# Shaping a minibinder against a uracil-DNA glycosylase-like protein

The starting design is a 63-residue minibinder whose two helices, joined by a loop, lie against a uracil-DNA glycosylase-like domain-containing protein from Bacteroidota. All structures and outcomes here are computed predictions, so experiments might show something different.

Starting design: MSKETLKKLLAEAEKIYDSIQEMMKIVRRHPGEEGSDEIGEQLVAQNYAIIDVLNALDDLIEQ

Target: MNKSTEFFDTKLDKIEHYQKFPSMRPFIGENYGKYNSRKIMLVAESHYLPPKSTISQNPENWYNSKQTDLSKEEIAWINTRGILSGDWKPNGHMIFRELNTRMSDFMDVKEFRAMTNVAFMNGFQRPAPETGDSIKKFCKPIDYKIGAQTINAVINIIEPDLVIFVSKLSWDELRWKIPKSELRVKYDFVCHPGTGGRYWHNKNYEHGMKKFKSLIESEVNTNV

This is the structural model for those sequences.
């Protein structure tokens, strides 16, 4: 069962970006915080739009838009909860298949998707201008600002113990723009599990799957 | 095999990996079109196969 809880939605709906694009609200698994009493949040990189879509090419056009300006297909492509709750295509959604497979193994969870034990969102709130490509070469200052502000707002609502960036770009450009808070949040990163996977699967790479296993399995129950 | 030879193989395997990434990107830009799912599945399989080669070469070089 691949469900996001609606428990936080009253507060999430007050976040400015989600007032414009409610489909982009984070997936917060119904078992969030139940694995070893740890609230784990994953932050990836960006959504995509259908190849013919142009609305995200200009940041000003995108951030001045809202969900009602999108086609039905475009809405489906930015629907974080719909994508994570749906069937993951063999030729796509590699990040979710890989994360779920690894966490299923590391958490010893077989009876449901391990992704329901965590929260997930993309760090950048503008879909990549070119389908299938990283947003990296298209980023503008406003992308960093809105991304960090939105991540910070979500953190203050769902109060994770551990935030793992699963994109080096999101880590490099967004993590350090998140203001300090009174929450005791541990931050770390691993390379993107869905971008071909070369470094993710490389045993000698410091920030790949081996590090992810260590972060998931570590007993950082500091509140006990 | 010598580390010089292993590094030459690694360079060639990296070119193969890069080509597979480009092909996967092309296919992802044609969702729902005839053949895209089937070709994409084959490219995903090739992607994992070349990663295994890259990792084996990396391991041998690091010895």
């Amino acid at each position: 069962m691949n469900k996001s809880t609606e428990f936080f939605d009253t507060k999430l709906d007050k976040i400015e970006h989600y007032q414009k694009f409610p489909s982009m609200r984070p997936f917060i698994g119904e078992n969030y915080g139940k694995y070893n009493s740890r609230k784990i949040m994953l932050v990836a990189e960006s959504h995509y739009l259908p190849p013919k879509s142009t609305i995200s090419q200009n940041p000003e056009n995108w951030y001045n838009s809202k969900q009602t300006d999108l086609s039905k297909e475009e809405i489906a492509w930015i629907n974080t909860r719909g994508i994570l709750s749906g069937d993951w295509k063999p030729n796509g959604h590699m990040i979710f298949r890989e994360l779920n497979t690894r966490m299923s193994d590391f958490m010893d969870v077989k009876e449901f998707r391990a992704m329901t034990n965590v929260a997930f969102m993309n760090g950048f709130q503008r879909p990549a201008p070119e389908t299938g490509d990283s947003i990296k070469k298209f980023c503008k200052p406003i992308d960093y600002k809105i991304g960090a502000q939105t991540i910070n707002a979500v953190i203050n609502i769902i109060e994770p113990d551990l935030v793992i960036f699963v994109s080096k770009l999101s880590w490099d450009e967004l993590r350090w723009k998140i203001p300090k808070s009174e929450l005791r949040v541990k931050y770390d990163f691993v390379c993107h599990p869905g971008t071909g996977g070369r470094y993710w699967h490389n045993k000698n790479y410091e920030h790949g799957m081996k590090k992810f296993k260590s972060l998931i399995e570590s007993e950082v129950n500091t509140n006990v | 095999m010598s580390k010089e030879t292993l590094k030459k193989l690694l360079a060639e395997a990296e070119k193969i990996y890069d080509s597979i990434q480009e092909m996967m990107k092309i296919v992802r830009r044609h969702p729902g079109e005839e053949g895209s799912d089937e070709i994409g599945e084959q490219l995903v399989a090739q992607n994992y196969a070349i990663i295994d080669v890259l990792n084996a070469l990396d391991d041998l070089i690091e010895q």

On the binder's first helix, Glu14 and Tyr17 meet target Arg198, while Lys25 and Arg29 reach an acidic patch formed by target Glu130 and Asp133. The binder's loop rests near target Trp77, and its second helix follows the target from Gly196 to Asn204. Edits always refer to binder residues.

## The loop and the first helix

Is predicted binding better after p.Pro31Gln, or not? No, it is worse. Pro31 rests against target Pro51 and Trp77, whereas the variant cannot be placed reliably. Proline's rigid ring may help hold this loop in position.

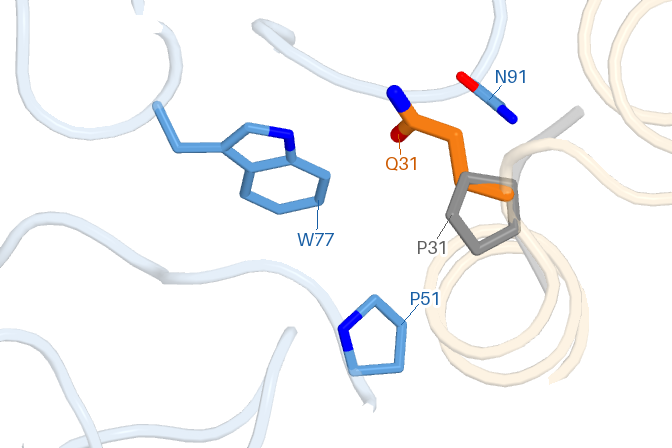
The p.Pro31Gln edit, with the old side chain in gray, the new one in orange and target Pro51, Trp77 and Asn91 in blue. Only one of the repeated predictions is pictured each time, with dashes for its possible hydrogen bonds; the description keeps to bonds found in a majority of the models.

How would p.Val27Ala change the interaction with the target? It is predicted to weaken it. Val27 only grazes target Asn91, yet with alanine the binder's placement becomes uncertain. So faint a contact does not readily explain the loss.

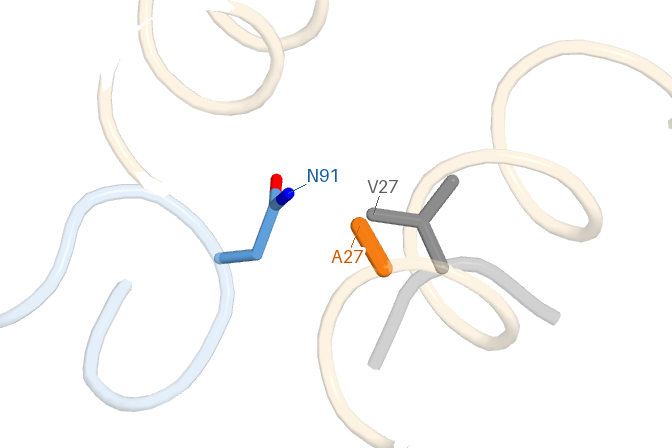
The p.Val27Ala edit beside target Asn91.

Does p.Tyr17Gln/p.Lys25Arg leave binding better or worse than in the best design so far? Worse, by prediction. Beforehand, Tyr17 leans on target Arg198 and Lys25 forms a salt bridge with target Asp133; afterward, no dependable arrangement emerges. Arginine keeps the positive charge, making the lost aromatic ring a plausible cause, but the edits are not tested separately.

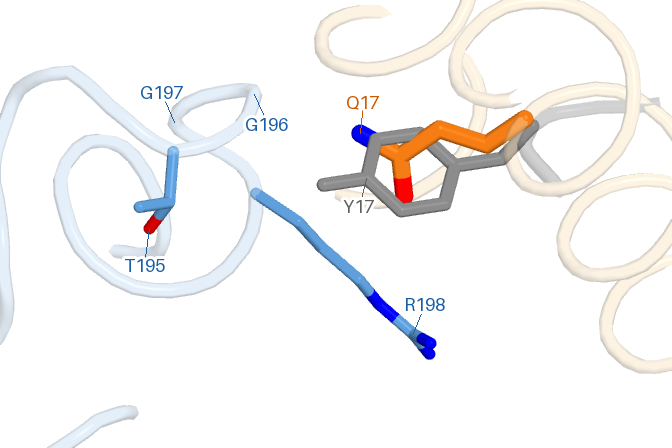
The p.Tyr17Gln edit, overlaid on the earlier design's pose, near target Thr195 through Arg198.

True or false: the p.Val27Glu variant and the best design so far bind about equally? False; the variant is predicted to bind better. Where valine brushes target Asn91, glutamate accepts a hydrogen bond from it. Binder Arg28 and the backbone of binder Met24 also gain hydrogen bonds to that residue, although binder Asn47 loses its packing against target Gly196. A polar partner seems to suit the target's amide better than valine or alanine does. Glu27 is carried forward.

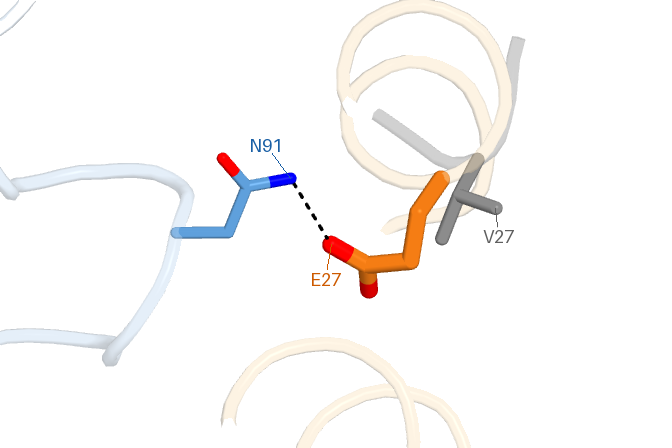
The p.Val27Glu edit beside target Asn91.

## The second helix and the target's glycine-rich stretch

Does p.Ile51Arg improve predicted binding, or not? It makes it far worse. Ile51 nestles against target Gly197, Arg198 and His201, and the arginine variant finds no reliable fit. A long, positive side chain probably suits this spot poorly, especially beside another arginine.

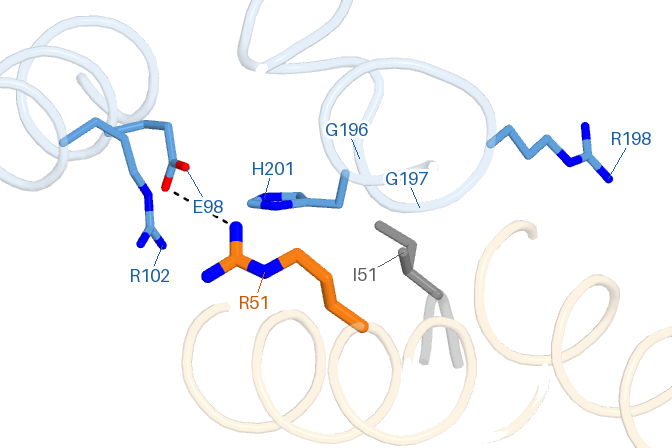
The p.Ile51Arg edit among target Glu98, Arg102, Gly197, Arg198 and His201.

What would p.Leu54Trp/p.Asn55Tyr do to the interaction? It would be expected to weaken it greatly. Leu54 lies against target Arg198, and Asn55 hydrogen-bonds to target Asn202 and the backbone of target His201. The variant's position is too uncertain to read contacts from. The larger rings may crowd the surface, though neither edit can be blamed alone.

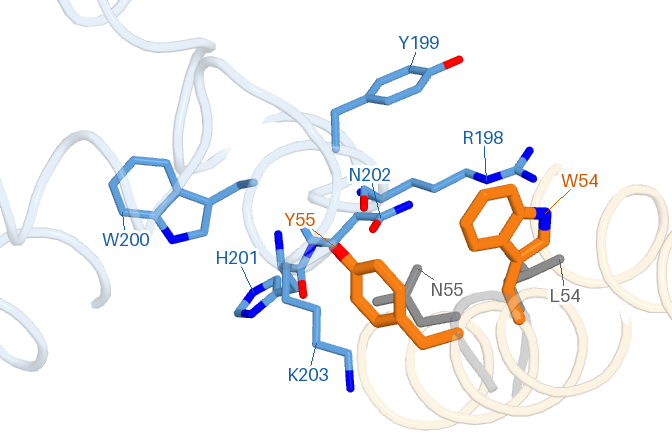
The p.Leu54Trp/p.Asn55Tyr edits, overlaid on the earlier design's pose, near target Arg198 through Lys203.

Is the p.Asn47Tyr variant a better or worse binder than the best design so far? Far better, as modelled. Asn47 hydrogen-bonds to the backbone of target Gly196. Tyrosine instead lies against target Met94 and Gly197 and hydrogen-bonds to the backbones of target Gly194, Thr195 and Gly197. Binder Pro31 also gains contact with target Lys89.

Glycines leave their backbone accessible, and tyrosine likely exploits this by reaching it with a hydroxyl while its ring covers the nonpolar methionine. Tyr47 joins Glu27 in the best design so far.

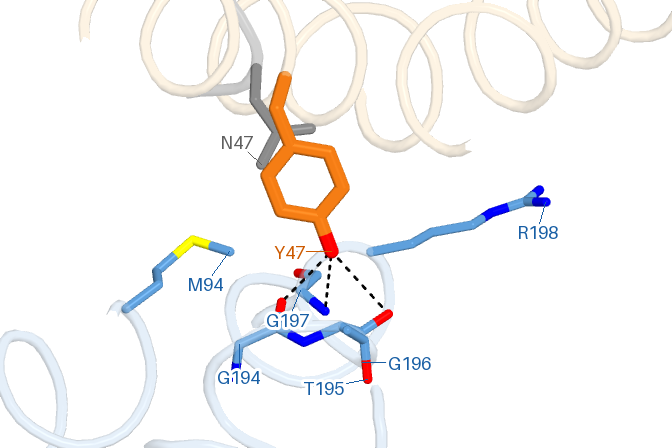
The p.Asn47Tyr edit with target Met94 and Gly194 through Arg198.

## The loop and the far end of the second helix

Is it true that p.Pro31Gln, on this new background, binds about as well as the best design so far? True; predicted binding is about equal. Pro31 touches target Trp77 and Lys89, while glutamine keeps only Lys89. An edit that hurt the starting design is now tolerated, perhaps because the binder is better anchored elsewhere. It is not kept.

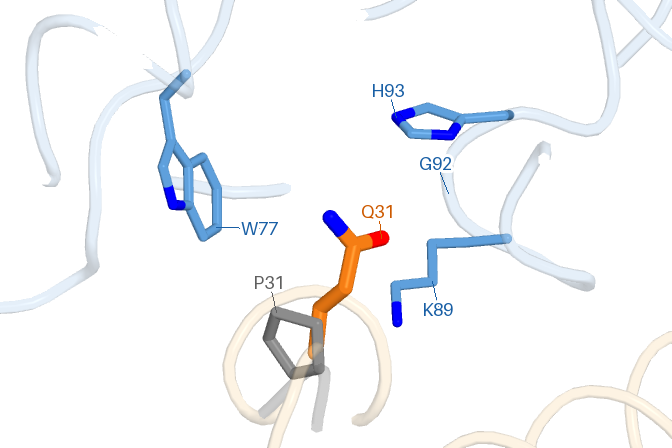
The p.Pro31Gln edit near target Trp77, Lys89, Gly92 and His93.

Is computed binding better after p.Asp59Glu? No, it is essentially unchanged. Asp59 forms a salt bridge with target Lys203 and a hydrogen bond with target Asn204. The longer glutamate retains only the salt bridge, suggesting that charge matters more here than the hydrogen bond. Aspartate stays.

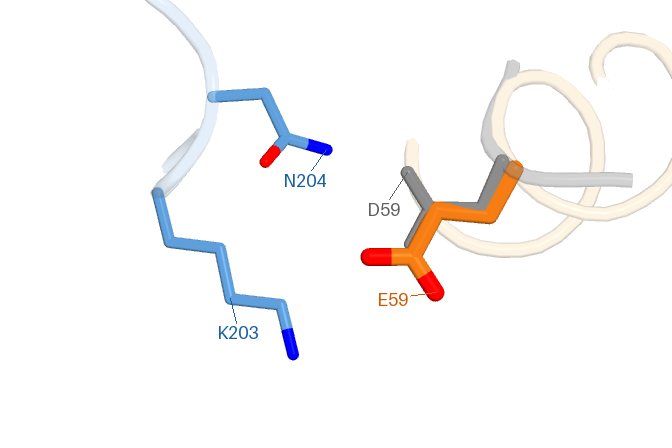
The p.Asp59Glu edit beside target Lys203 and Asn204.

How would p.Glu34Pro alter the interaction? By prediction, it likely wouldn't. Neither residue makes lasting contact with the target from this loop position. Binder Lys25 gains contact with target Gly132 without evident benefit, and the edit is dropped.

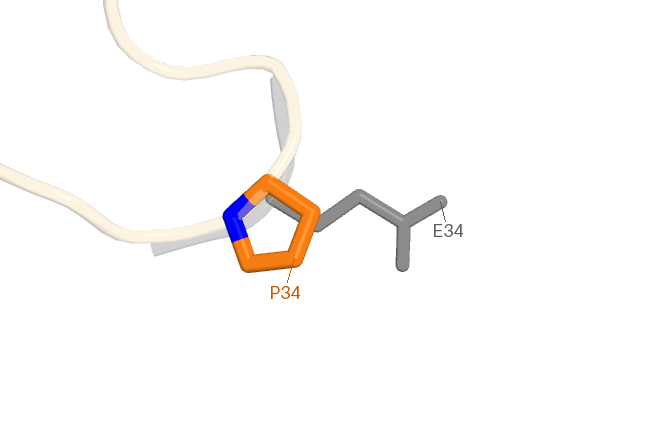
The p.Glu34Pro edit, with no target residue close enough to be drawn.

## Around target Arg198 through Asn204

Does p.Glu14Asp leave the binder holding the target better or worse? Worse, in the prediction. Glu14 both lies along target Arg198 and pairs with its charge; the shorter aspartate keeps the salt bridge but loses the packing. Reach appears to matter, although contacts also shift elsewhere, including loss of the hydrogen bond from binder Tyr47 to target Thr195.

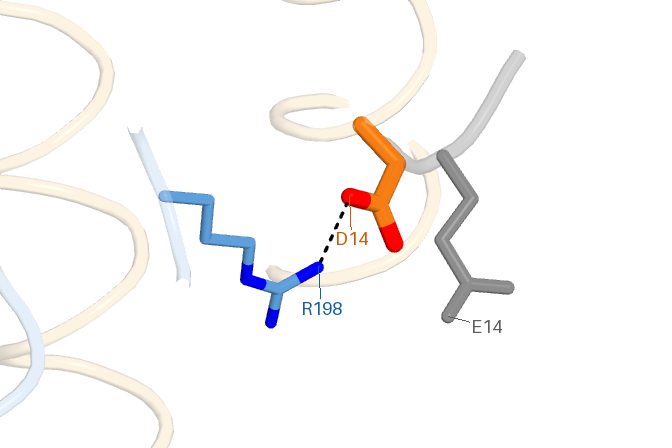
The p.Glu14Asp edit beside target Arg198.

True or false: p.Asn55Asp leaves binding about level with the best design so far? False; predicted binding is far worse. Asn55 sits snugly against target Asn202, whereas aspartate only skims it and target His201. Despite some new contacts elsewhere, binder Tyr47 loses its hydrogen bonds to target Gly194 and Thr195. Aspartate and asparagine are similar in size, so the added charge or the missing hydrogen-bond donor is the likely cause.

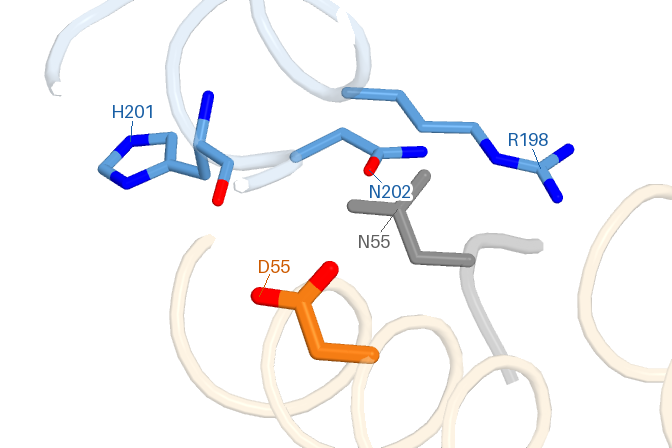
The p.Asn55Asp edit near target Arg198, His201 and Asn202.

Is binding expected to improve with p.Tyr48Ser, or not? No, it is expected to worsen. Tyr48 spans target Met94 and His201, while serine makes no lasting contact. The small side chain presumably leaves uncovered a surface that the ring buries.

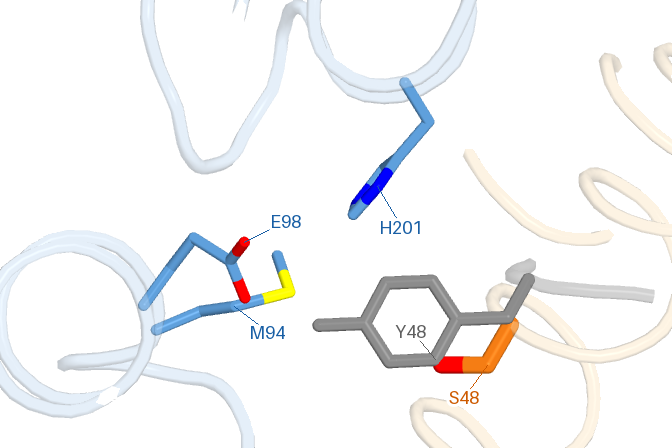
The p.Tyr48Ser edit with target Met94, Glu98 and His201.

How would p.Asp59Leu affect the interaction? It would sharply weaken it, as modelled. Leucine gives up both the salt bridge to target Lys203 and the hydrogen bond to target Asn204, and finds no steady partner of its own. Since glutamate is tolerated here, the missing negative charge is the probable reason.

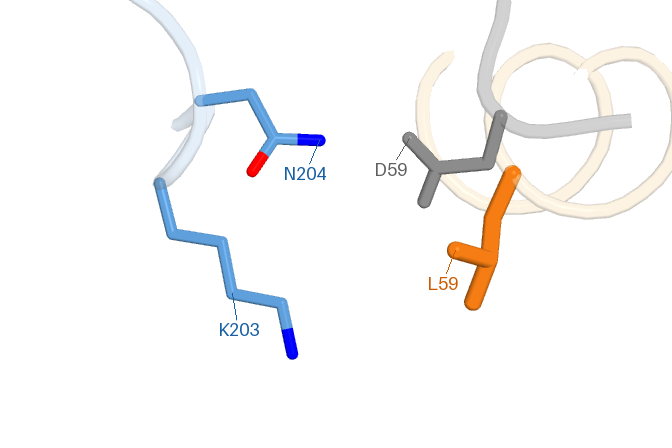
The p.Asp59Leu edit beside target Lys203 and Asn204.

## The loop and the helix faces

Does p.Pro31Gln/p.Gly32Tyr bind better or worse than the best design so far? Better, according to the prediction. Gln31 gives up proline's contact with target Trp77 but stays against target Lys89, hydrogen-bonding to it through its own backbone. Tyr32 lies against both target residues, where glycine has no steady contact. Elsewhere, binder Tyr48 loses its packing against target His201.

Because p.Pro31Gln alone is neutral on this background, the gain probably comes from adding the tyrosine ring, though it may depend on the neighboring glutamine. Both edits are carried forward.

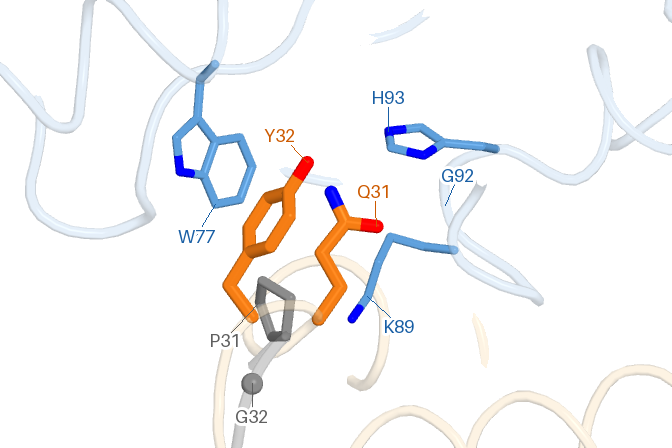
The p.Pro31Gln/p.Gly32Tyr edits near target Trp77, Lys89, Gly92 and His93.

Is it true that p.Glu27Asn/p.Ile51Trp binds about as well as the best design so far? False; its computed binding is far worse. Asn27 scarcely reaches target Asn91, losing glutamate's hydrogen bond. Ile51 contacts target Gly197 and Arg198, while tryptophan lies against target Arg198, His201 and Asn202. Binder Tyr47 also loses its hydrogen bonds to the glycine-rich backbone. The bulky tryptophan may displace the helix, but either edit could contribute, and neither is kept.

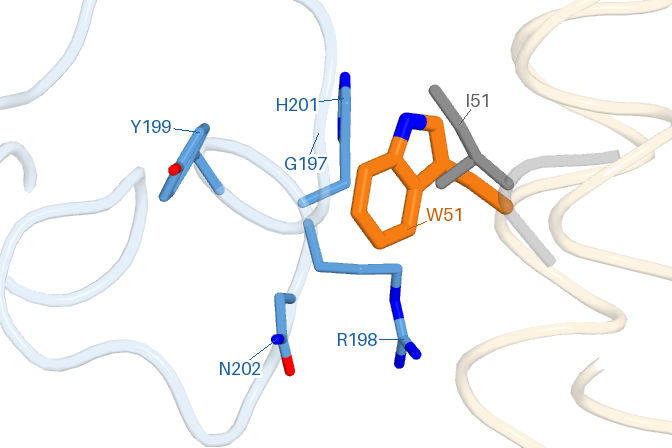
The p.Ile51Trp edit among target Gly197, Arg198, Tyr199, His201 and Asn202.

## The interface as a whole

The best design overall carries p.Val27Glu/p.Pro31Gln/p.Gly32Tyr/p.Asn47Tyr. It is predicted to bind far better than the starting design, and its interface is modelled with confidence.

Final design: MSKETLKKLLAEAEKIYDSIQEMMKIERRHQYEEGSDEIGEQLVAQYYAIIDVLNALDDLIEQ

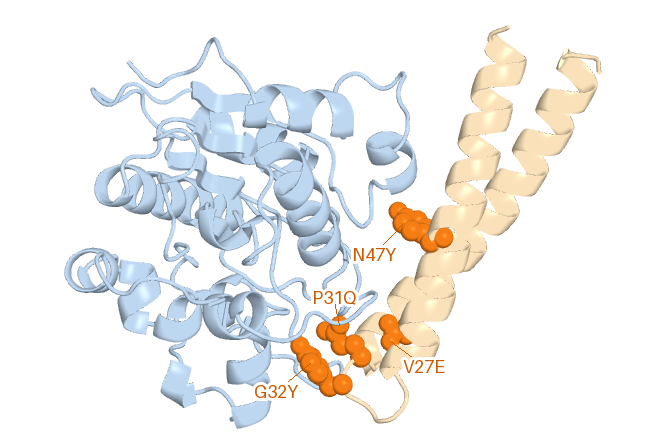
The final complex, with the target in pale blue, the binder in pale orange and side chains that differ from the start as orange spheres.

The predictions favor aromatic rings at particular binder positions: above all Tyr47, bridging target Met94 and the glycine-rich backbone, then Tyr48 on target Met94, and Tyr32, alongside Gln31, against target Trp77 and Lys89.

They also favor well-matched polar side chains on the binder: Glu27 for target Asn91, the full length of Glu14 for target Arg198, neutral Asn55 for target Asn202, and either acid at position 59 for target Lys203. At binder position 51, nonpolar isoleucine remains the preferred fit against target Gly197 and Arg198.

They argue against arginine at binder position 51, aspartate at 55, leucine at 59, and shortening the side chain at 14, 27 or 48. Large rings at 51, 54 and 55, and removal of binder Tyr17, also look risky, though that evidence comes only from combined edits.